# Designing a minibinder along a strand of prefoldin

Met58 sits on an exposed beta strand of prefoldin subunit beta from a Candidatus Pacearchaeota archaeon, offering both a greasy side chain and a backbone free to hydrogen bond. Tyr51 lies on the neighboring strand, with helices close by.

The target sequence: MDAASRQKIQDLQVLEQNLQNLLIQRQNLQADLNETTNALEEVNKTSDTIYKMVGSIMIVVDKKITLDELEEKKKLIELHSNSIAKQESLIESRAKELQQELKELLENKSTSSSK

The starting 85-residue minibinder: SDVARLIAALRAARLVPAAGGDPDGIRTKPPPAAVELTLSRARRTIRVRTADGVRDFPLDDLPAALDYLREHARGIPIVLEVTDD

Computed backbone of the complex, before any changes:
Amino acid sequence: MDAASRQKIQDLQVLEQNLQNLLIQRQNLQADLNETTNALEEVNKTSDTIYKMVGSIMIVVDKKITLDELEEKKKLIELHSNSIAKQESLIESRAKELQQELKELLENKSTSSSK
Amino acid sequence: SDVARLIAALRAARLVPAAGGDPDGIRTKPPPAAVELTLSRARRTIRVRTADGVRDFPLDDLPAALDYLREHARGIPIVLEVTDD
């Protein structure tokens, strides 16, 4: 296997590692989004005192301020999720290019070897 | 800050559960039978409300407030409110 083919295989391996890291990040963002959405629903339903558990202490918090913070957190999670989706698409496109380039190199190498 | 000092003191005195208790997050229901602490940032006082009554402590005498909590509120969840008045 020539050096050009070895480099493309190494590059594909790096892209695979990057995709695996992005999948972990997407899972974490989905969990955060679910928690934030559930909190928004619960806070909207209640007219009573709102609390925040922080390090095993329950702290009284304001409903309006809490809703604003949760909505902002939700927007940030959605922006991060969109960024992850774009990164995944770019990596997938690059991986398809490398796979095609590798296929062409191996076909050329096979033709040369048959001489 | 006075809030961070109070929280650290409560943890050091073991008046809150160790890590591994209820997860952090928003709650819409109060804990049952909680001890209520009110920290006034302007007056720098801590009001402790238990089933036995209400006591005020200056923040400068935090050990006295902790001793009162150990005597009247062992094992009882803490709810903290912070005010500017």

At the outset, the binder's Ile78 and Leu80 pair with the target backbone at Met58 and Val60, while its loop residues Gly25 and Arg27 pair with Met53 and Tyr51. All structures and changes in binding here are computed, and none is measured. Each candidate makes several swaps in the binder and is compared with the current lead, the best design so far.

## 1. What does Pro17Leu + Ile26Val + Thr28Leu do?

Predicted binding is greatly reduced, and the candidate cannot be placed reliably. In the starting design, these positions touch the target's Ser56, Lys52, Thr66, Glu42 and Thr46. Any of those contacts may be disturbed, so the start remains the current lead.

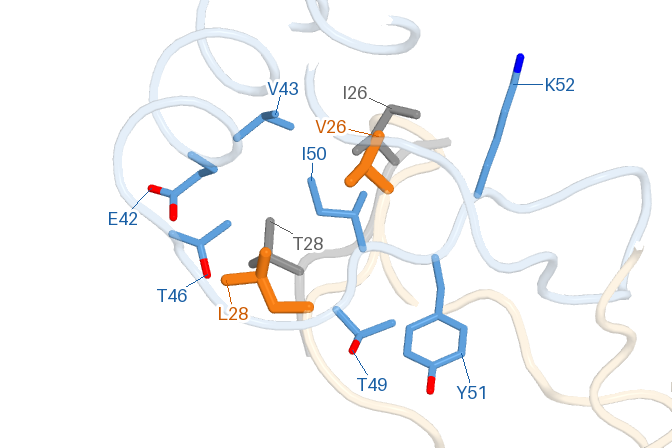
Thr28Leu and Ile26Val near the target's Glu42, Thr46 and Lys52, with old side chains gray, new ones orange and target residues blue. Dashes in these pictures mark polar contacts in a single prediction; the text goes by what most predictions agree on, which may be fewer bonds.

## 2. How does Pro17Ile + Pro30Gly + Val79Leu fare?

It is a poorer predicted binder, again with an uncertain pose. Pro30 and Val79 normally rest against the target's Tyr51, and Pro17 against Ser56. Removing two rigid prolines may loosen the binder's loop.

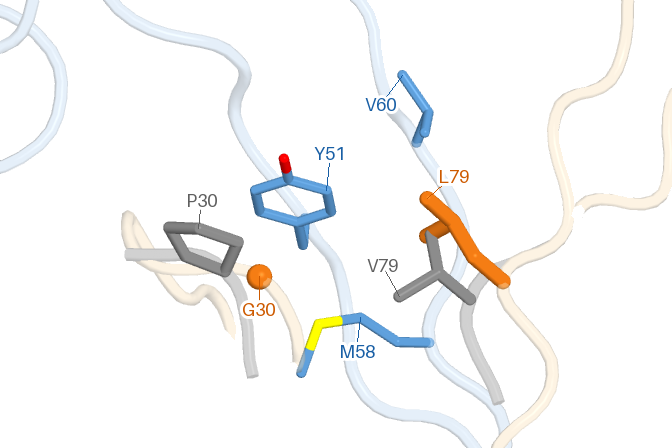
Val79Leu and Pro30Gly beside the target's Tyr51, Met58 and Val60.

## 3. What about Ile7Val + Leu80Thr + Glu81Asp?

These swaps are predicted to impair binding severely, and no dependable complex emerges. Each shortens a side chain: Ile7 against the target's Ile57, Leu80 on the paired strand and Glu81 against Val60. Thinner hydrophobic cover is a plausible cause.

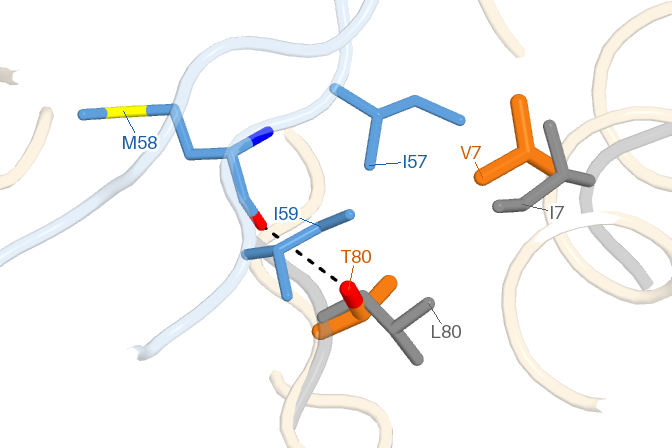
Leu80Thr and Ile7Val near the target's Ile57, Met58 and Ile59.

## 4. What comes of Arg11Glu + Pro30Arg + Val79Ile?

Predicted binding is improved, and this becomes the current lead. Arg11, in the binder's first helix, hydrogen bonds to the backbone of the target's Gly55. Glu11 instead bonds to both the backbone and side chain of Ser56, a good match for a carboxylate.

Arg30 keeps the contact with the target's Tyr51, and Ile79 those with Tyr51 and Met58. Ile7 shifts from the target's Ile57 to Ile59, while the binder's Asp22 comes near the like-charged Glu35. The new hydrogen bonds may explain the gain, but no swap is tested alone.

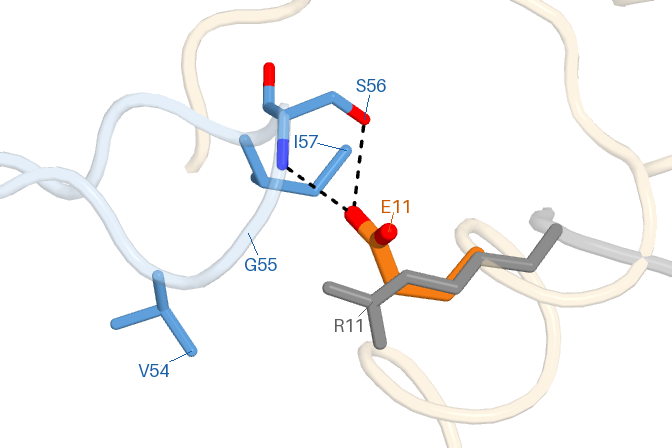
Arg11Glu at the target's Val54, Gly55, Ser56 and Ile57.

## 5. Where does Val16Leu + Ile26Thr + Arg30Glu leave binding?

Predicted binding falls steeply, leaving no trustworthy pose. Val16 only grazes the target, so likelier causes are a polar threonine where Ile26 meets the target's Lys52, Thr66 and Leu70, or the charge reversal beside Tyr51.

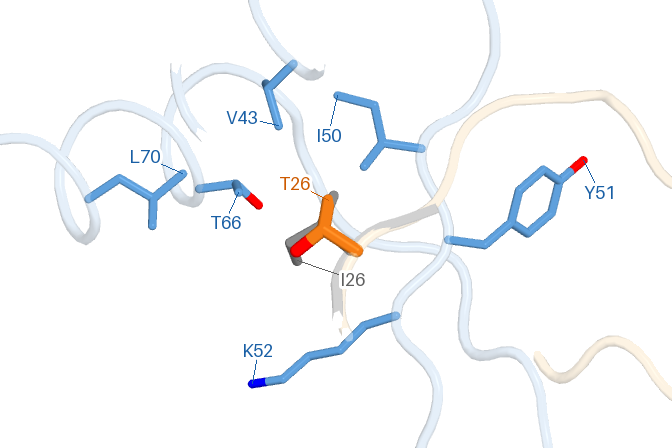
Ile26Thr among the target's Lys52, Thr66 and Leu70.

## 6. How about Val16Ala + Pro23Tyr + Asp24Ala?

This is a much better predicted binder, and all three swaps are carried forward in the current lead. Pro23 hardly reaches the target, whereas Tyr23 lies along its helix over Glu35, Asn38, Ala39 and Glu42. Ala24 nestles against Glu35 and hydrogen bonds to it through the binder's backbone. Position 16 stays peripheral.

The binder's Asp22 leaves Glu35 for the target's Met53, and Thr28 gains Ile50. Broader contact and less crowding of negative charge probably both contribute.

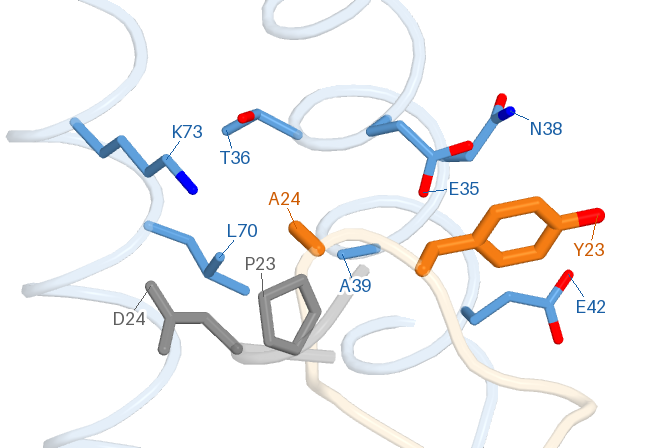
Pro23Tyr and Asp24Ala by the target's Glu35, Asn38, Ala39 and Glu42, with the old binder laid onto the new pose.

## 7. What follows from Glu11Asp + Ala24Asp + Glu81Arg?

The combination is expected to reduce affinity, even though Asp24 gains a salt bridge to the target's Lys73 and a hydrogen bond to Thr36. The shorter Asp11 still bonds to Ser56 but fits less closely against that turn, and Arg81 keeps touching Val60. Tyr23 loses the target's Glu35, perhaps because an acid next door shifts the loop.

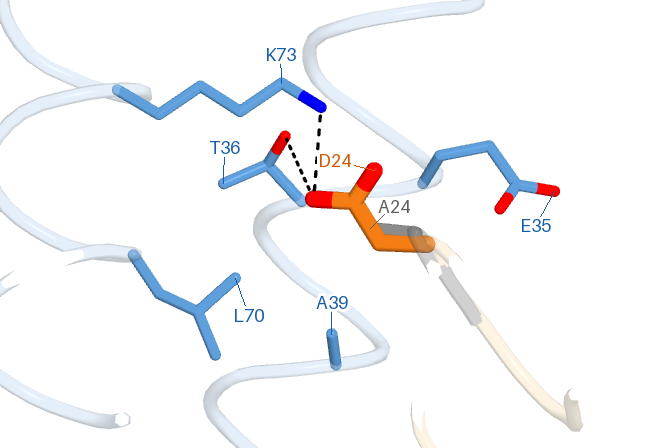
Ala24Asp near the target's Glu35, Thr36 and Lys73.

## 8. How does Glu11Arg + Arg27Met + Ile79Val compare?

It is a far poorer predicted binder. Met27 preserves the backbone pairing with the target's Tyr51, and Val79 still meets Tyr51 and Met58. The clearest change is at Arg11, which only brushes the target and gives up the Ser56 hydrogen bonds, supporting a role for glutamate there.

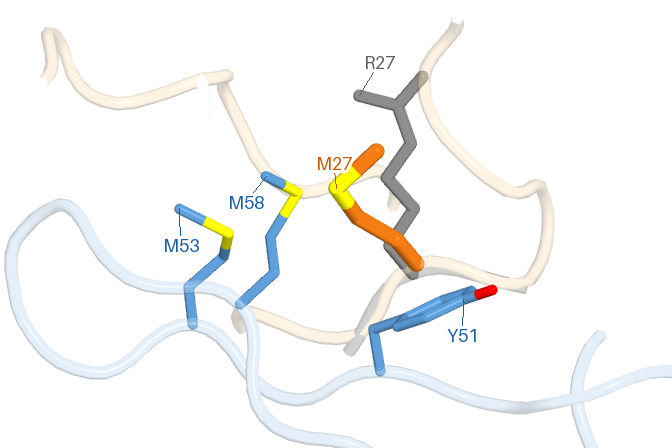
Arg27Met beside the target's Tyr51, Met53 and Met58.

## 9. What is the effect of Ile26Val + Thr28Ser + Leu80Val?

Predicted binding is reduced. Each swap removes a carbon: Val26 no longer reaches the target's Lys52, and Ser28 bonds to Glu42 but loses Val43 and Ile50. Val80 keeps its strand pairing and trades Ile59 for Ile57. The new hydrogen bond apparently cannot repay the lost packing.

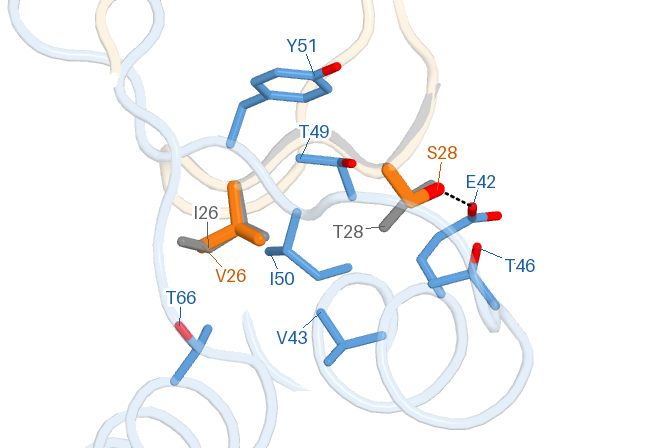
Ile26Val and Thr28Ser near the target's Glu42, Val43, Ile50 and Thr66.

## 10. What happens with Ala19Val + Tyr23Phe + Ile79Lys?

The set is predicted to be strongly deleterious, and its placement is unresolved. Lys79 puts a charge where isoleucine covers the target's Tyr51 and Met58, which seems the likeliest problem. Extra bulk beside Met53 from Val19, or the missing hydroxyl at position 23, could also matter.

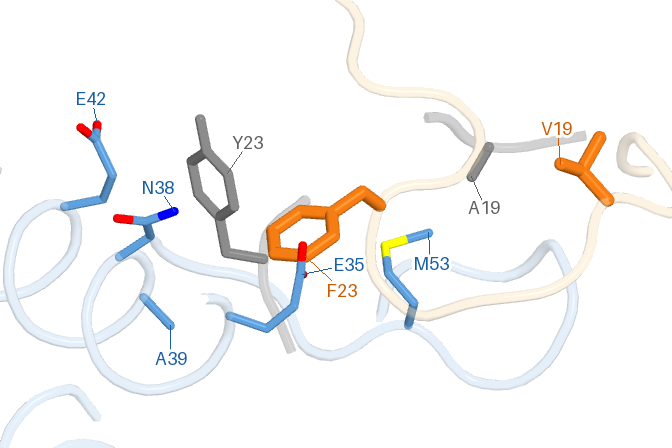
Tyr23Phe and Ala19Val near the target's Glu35, Glu42 and Met53, with the variant laid onto the earlier design's pose.

## 11. What does Ala16Phe + Tyr23Arg + Ile26Trp bring?

It is expected to reduce affinity sharply. Arg23 finds no lasting partner, despite the acids on the target helix, and Ala24 loses its hold on Glu35. Trp26 keeps the target's Lys52 but loses Thr66 and Leu70, suggesting it is too bulky to settle there. Phe16 remains marginal.

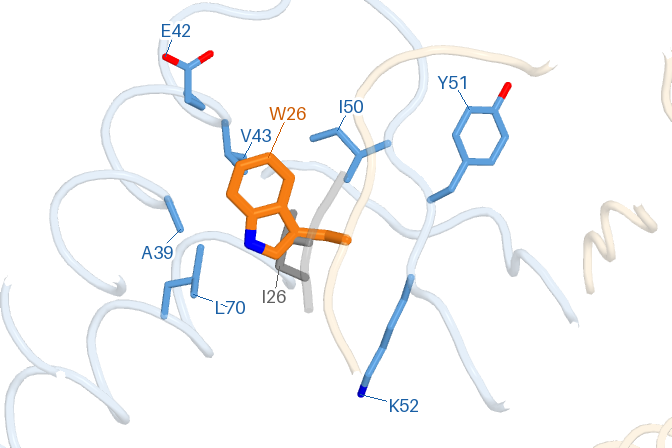
Ile26Trp among the target's Ile50, Lys52 and Leu70.

## 12. How does Glu11Phe + Lys29Gln + Ile79Leu turn out?

Predicted binding is much reduced. Phe11 leans on the target's Val54 and Ile57, but its ring cannot replace the hydrogen bonds to Ser56, and Ile7 is displaced from Val54 and Ile59. Leu79 adds a contact with Val60, while position 29 stays at the fringe. Greasier contact appears a poor substitute for glutamate at this turn.

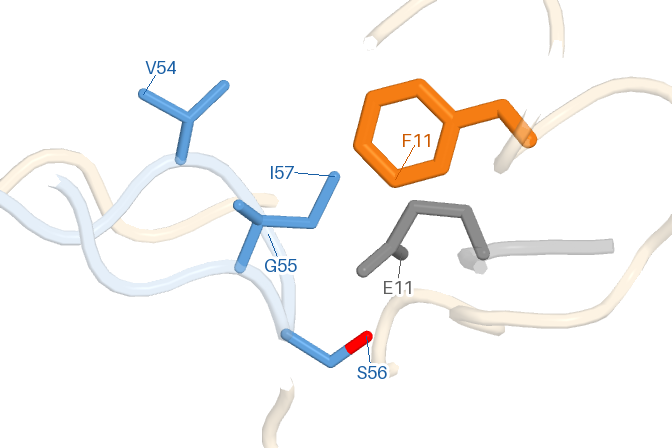
Glu11Phe at the target's Val54, Ser56 and Ile57.

## 13. And Tyr23Leu + Ile26Leu + Glu81Asp?

These swaps are predicted to impair binding. Leu26 and Asp81 keep their predecessors' partners, but Leu23 covers less of the target helix and misses Glu35. Thr28 also slips off the target's Ile50. The broad tyrosine ring seems the better fit for this surface.

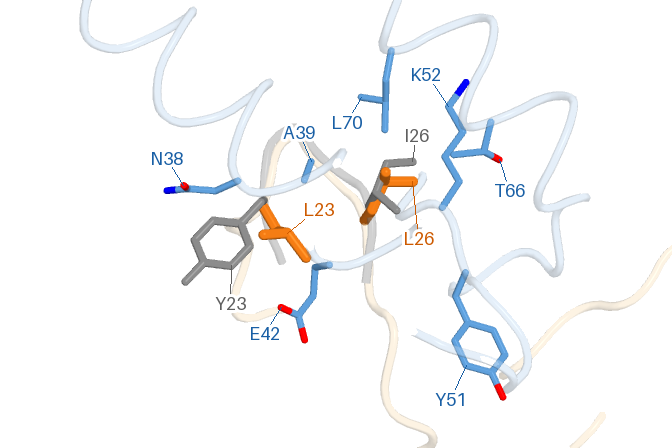
Ile26Leu and Tyr23Leu near the target's Asn38, Glu42, Lys52 and Leu70.

## 14. What results from Glu11Gln + Gly25Ile + Glu81Asp?

The result is a far poorer predicted binder. Gln11 resembles glutamate in size but lacks its charge, and the bonds to the target's Ser56 disappear. Asp81 still touches Val60. Ile25 keeps the backbone pairing with Met53, although a branched residue may strain a loop built around glycine.

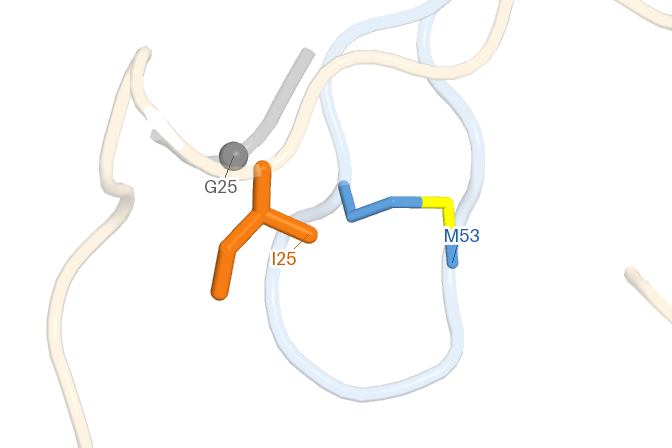
Gly25Ile beside the target's Met53.

## 15. How does Ile7Leu + Pro17Asp + Ile26Phe perform?

Predicted binding drops substantially. Leu7 trades the target's Val54 for Ile57, Asp17 has no stable contact, and Phe26 retains its partners while adding Val61. Asp22 and Thr28 lose the target's Met53 and Ile50, respectively. These modest shifts do not readily explain so large a decline.

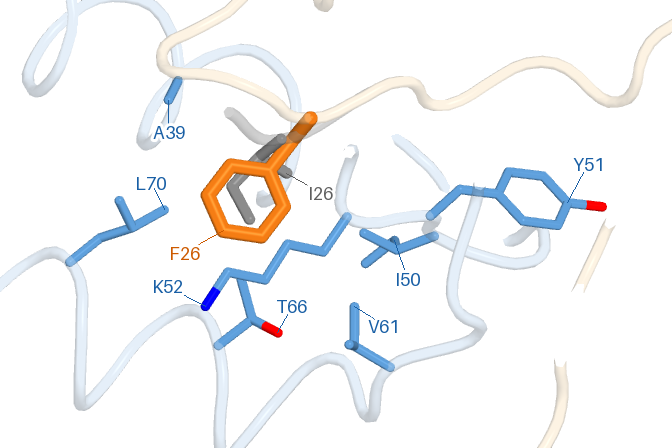
Ile26Phe among the target's Lys52, Val61, Thr66 and Leu70.

## 16. What about Ala24Arg + Arg27Gln + Ile79Asn?

They are predicted to be highly deleterious, with no convincing bound arrangement. Asn79 is small and polar for the target's Tyr51 and Met58 patch, and Gln27 offers a shorter chain to lay across Met53 and Met58. Arg24 may also crowd the helix at Glu35. Their effects cannot be separated.

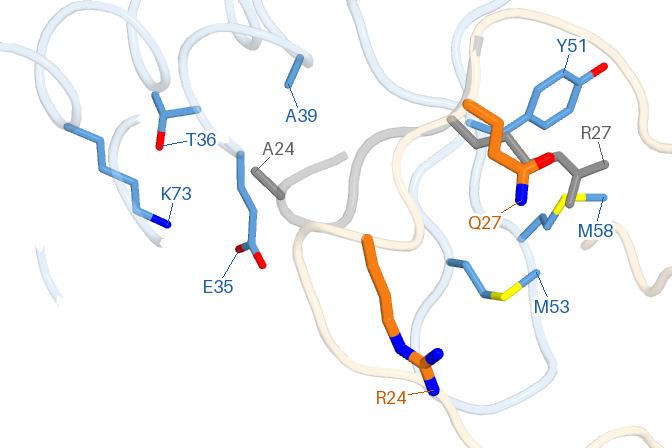
Arg27Gln and Ala24Arg near the target's Glu35, Met53, Met58 and Lys73.

## 17. What changes with Ala24Asn + Thr28Leu + Ile78Leu?

Affinity is expected to fall. Asn24 gains a hydrogen bond to the target's Lys73, but Tyr23 loses Glu35. Leu28 gives up the target's Val43 and Thr46, and Leu78 stays paired with Met58 while losing Ile57. The original beta-branched side chains seem to fit more snugly.

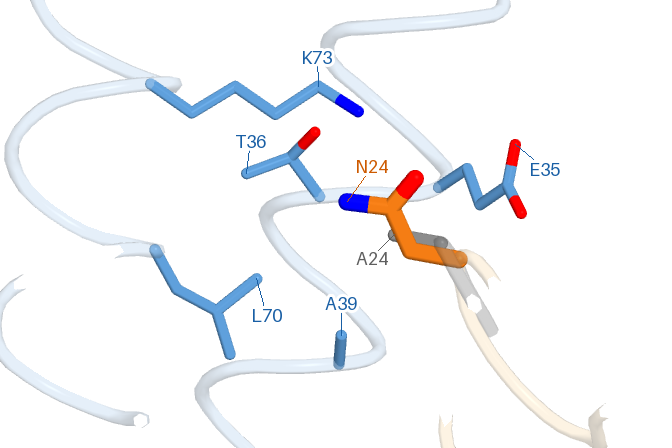
Ala24Asn near the target's Glu35, Thr36 and Lys73.

## 18. How does Glu11Met + Ala24Phe + Ile26Val fare?

Predicted binding is greatly reduced. Phe24 spreads over the target's Asp32, Glu35, Thr36 and Lys73 but loses the backbone hydrogen bond to Glu35. Met11 forfeits the bonds to Ser56, and Val26 retains only Thr66. The ring's added surface does not appear to offset these losses.

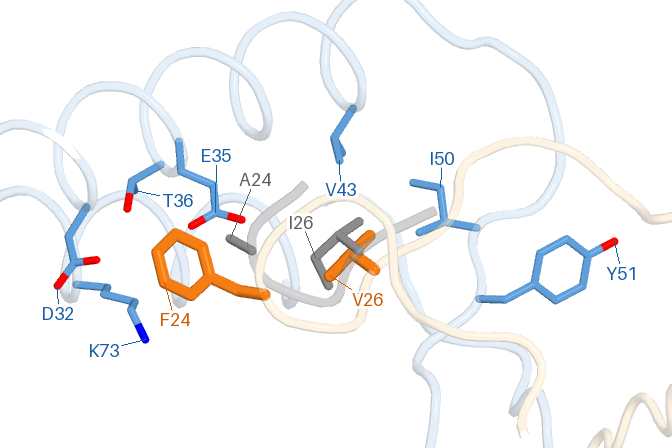
Ile26Val and Ala24Phe near the target's Asp32, Glu35, Ile50 and Lys73.

## What does this target want from a binder?

The best design is candidate 6, carrying Arg11Glu + Val16Ala + Pro23Tyr + Asp24Ala + Pro30Arg + Val79Ile. It is a far better predicted binder than the start, with a confidently modelled interface.

Its sequence: SDVARLIAALEAARLAPAAGGDYAGIRTKRPPAAVELTLSRARRTIRVRTADGVRDFPLDDLPAALDYLREHARGIPIILEVTDD

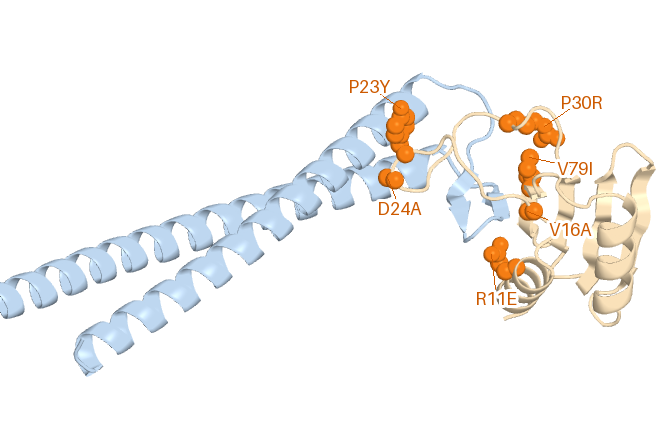
The final complex, with the target pale blue, the binder pale orange and side chains that differ from the start shown as orange spheres.

Because swaps come in groups, preferences at single positions are inferences. The predictions favor backbone pairing on both target strands: binder positions 25 and 27 with Met53 and Tyr51, and 78 and 80 with Met58 and Val60. Around that frame they favor branched hydrophobic side chains, with Ile79 over the target's Tyr51 and Met58, and Ile7, Ile78 and Leu80 covering Val54, Ile57 and Ile59.

At the target's Ser56 turn, the models prefer the binder's Glu11, since of the alternatives tried only aspartate keeps the hydrogen bonds. Along the target's helices, they favor a broad Tyr23, a small Ala24 whose backbone reaches Glu35, Ile26 against Lys52, Thr66 and Leu70, and Thr28 against Val43 and Ile50.

The predictions argue against polar or charged residues at binder position 79, larger side chains at 24, and shrinking or enlarging 26 and 28. They also discourage buying a new hydrogen bond or salt bridge at the expense of close packing already in place.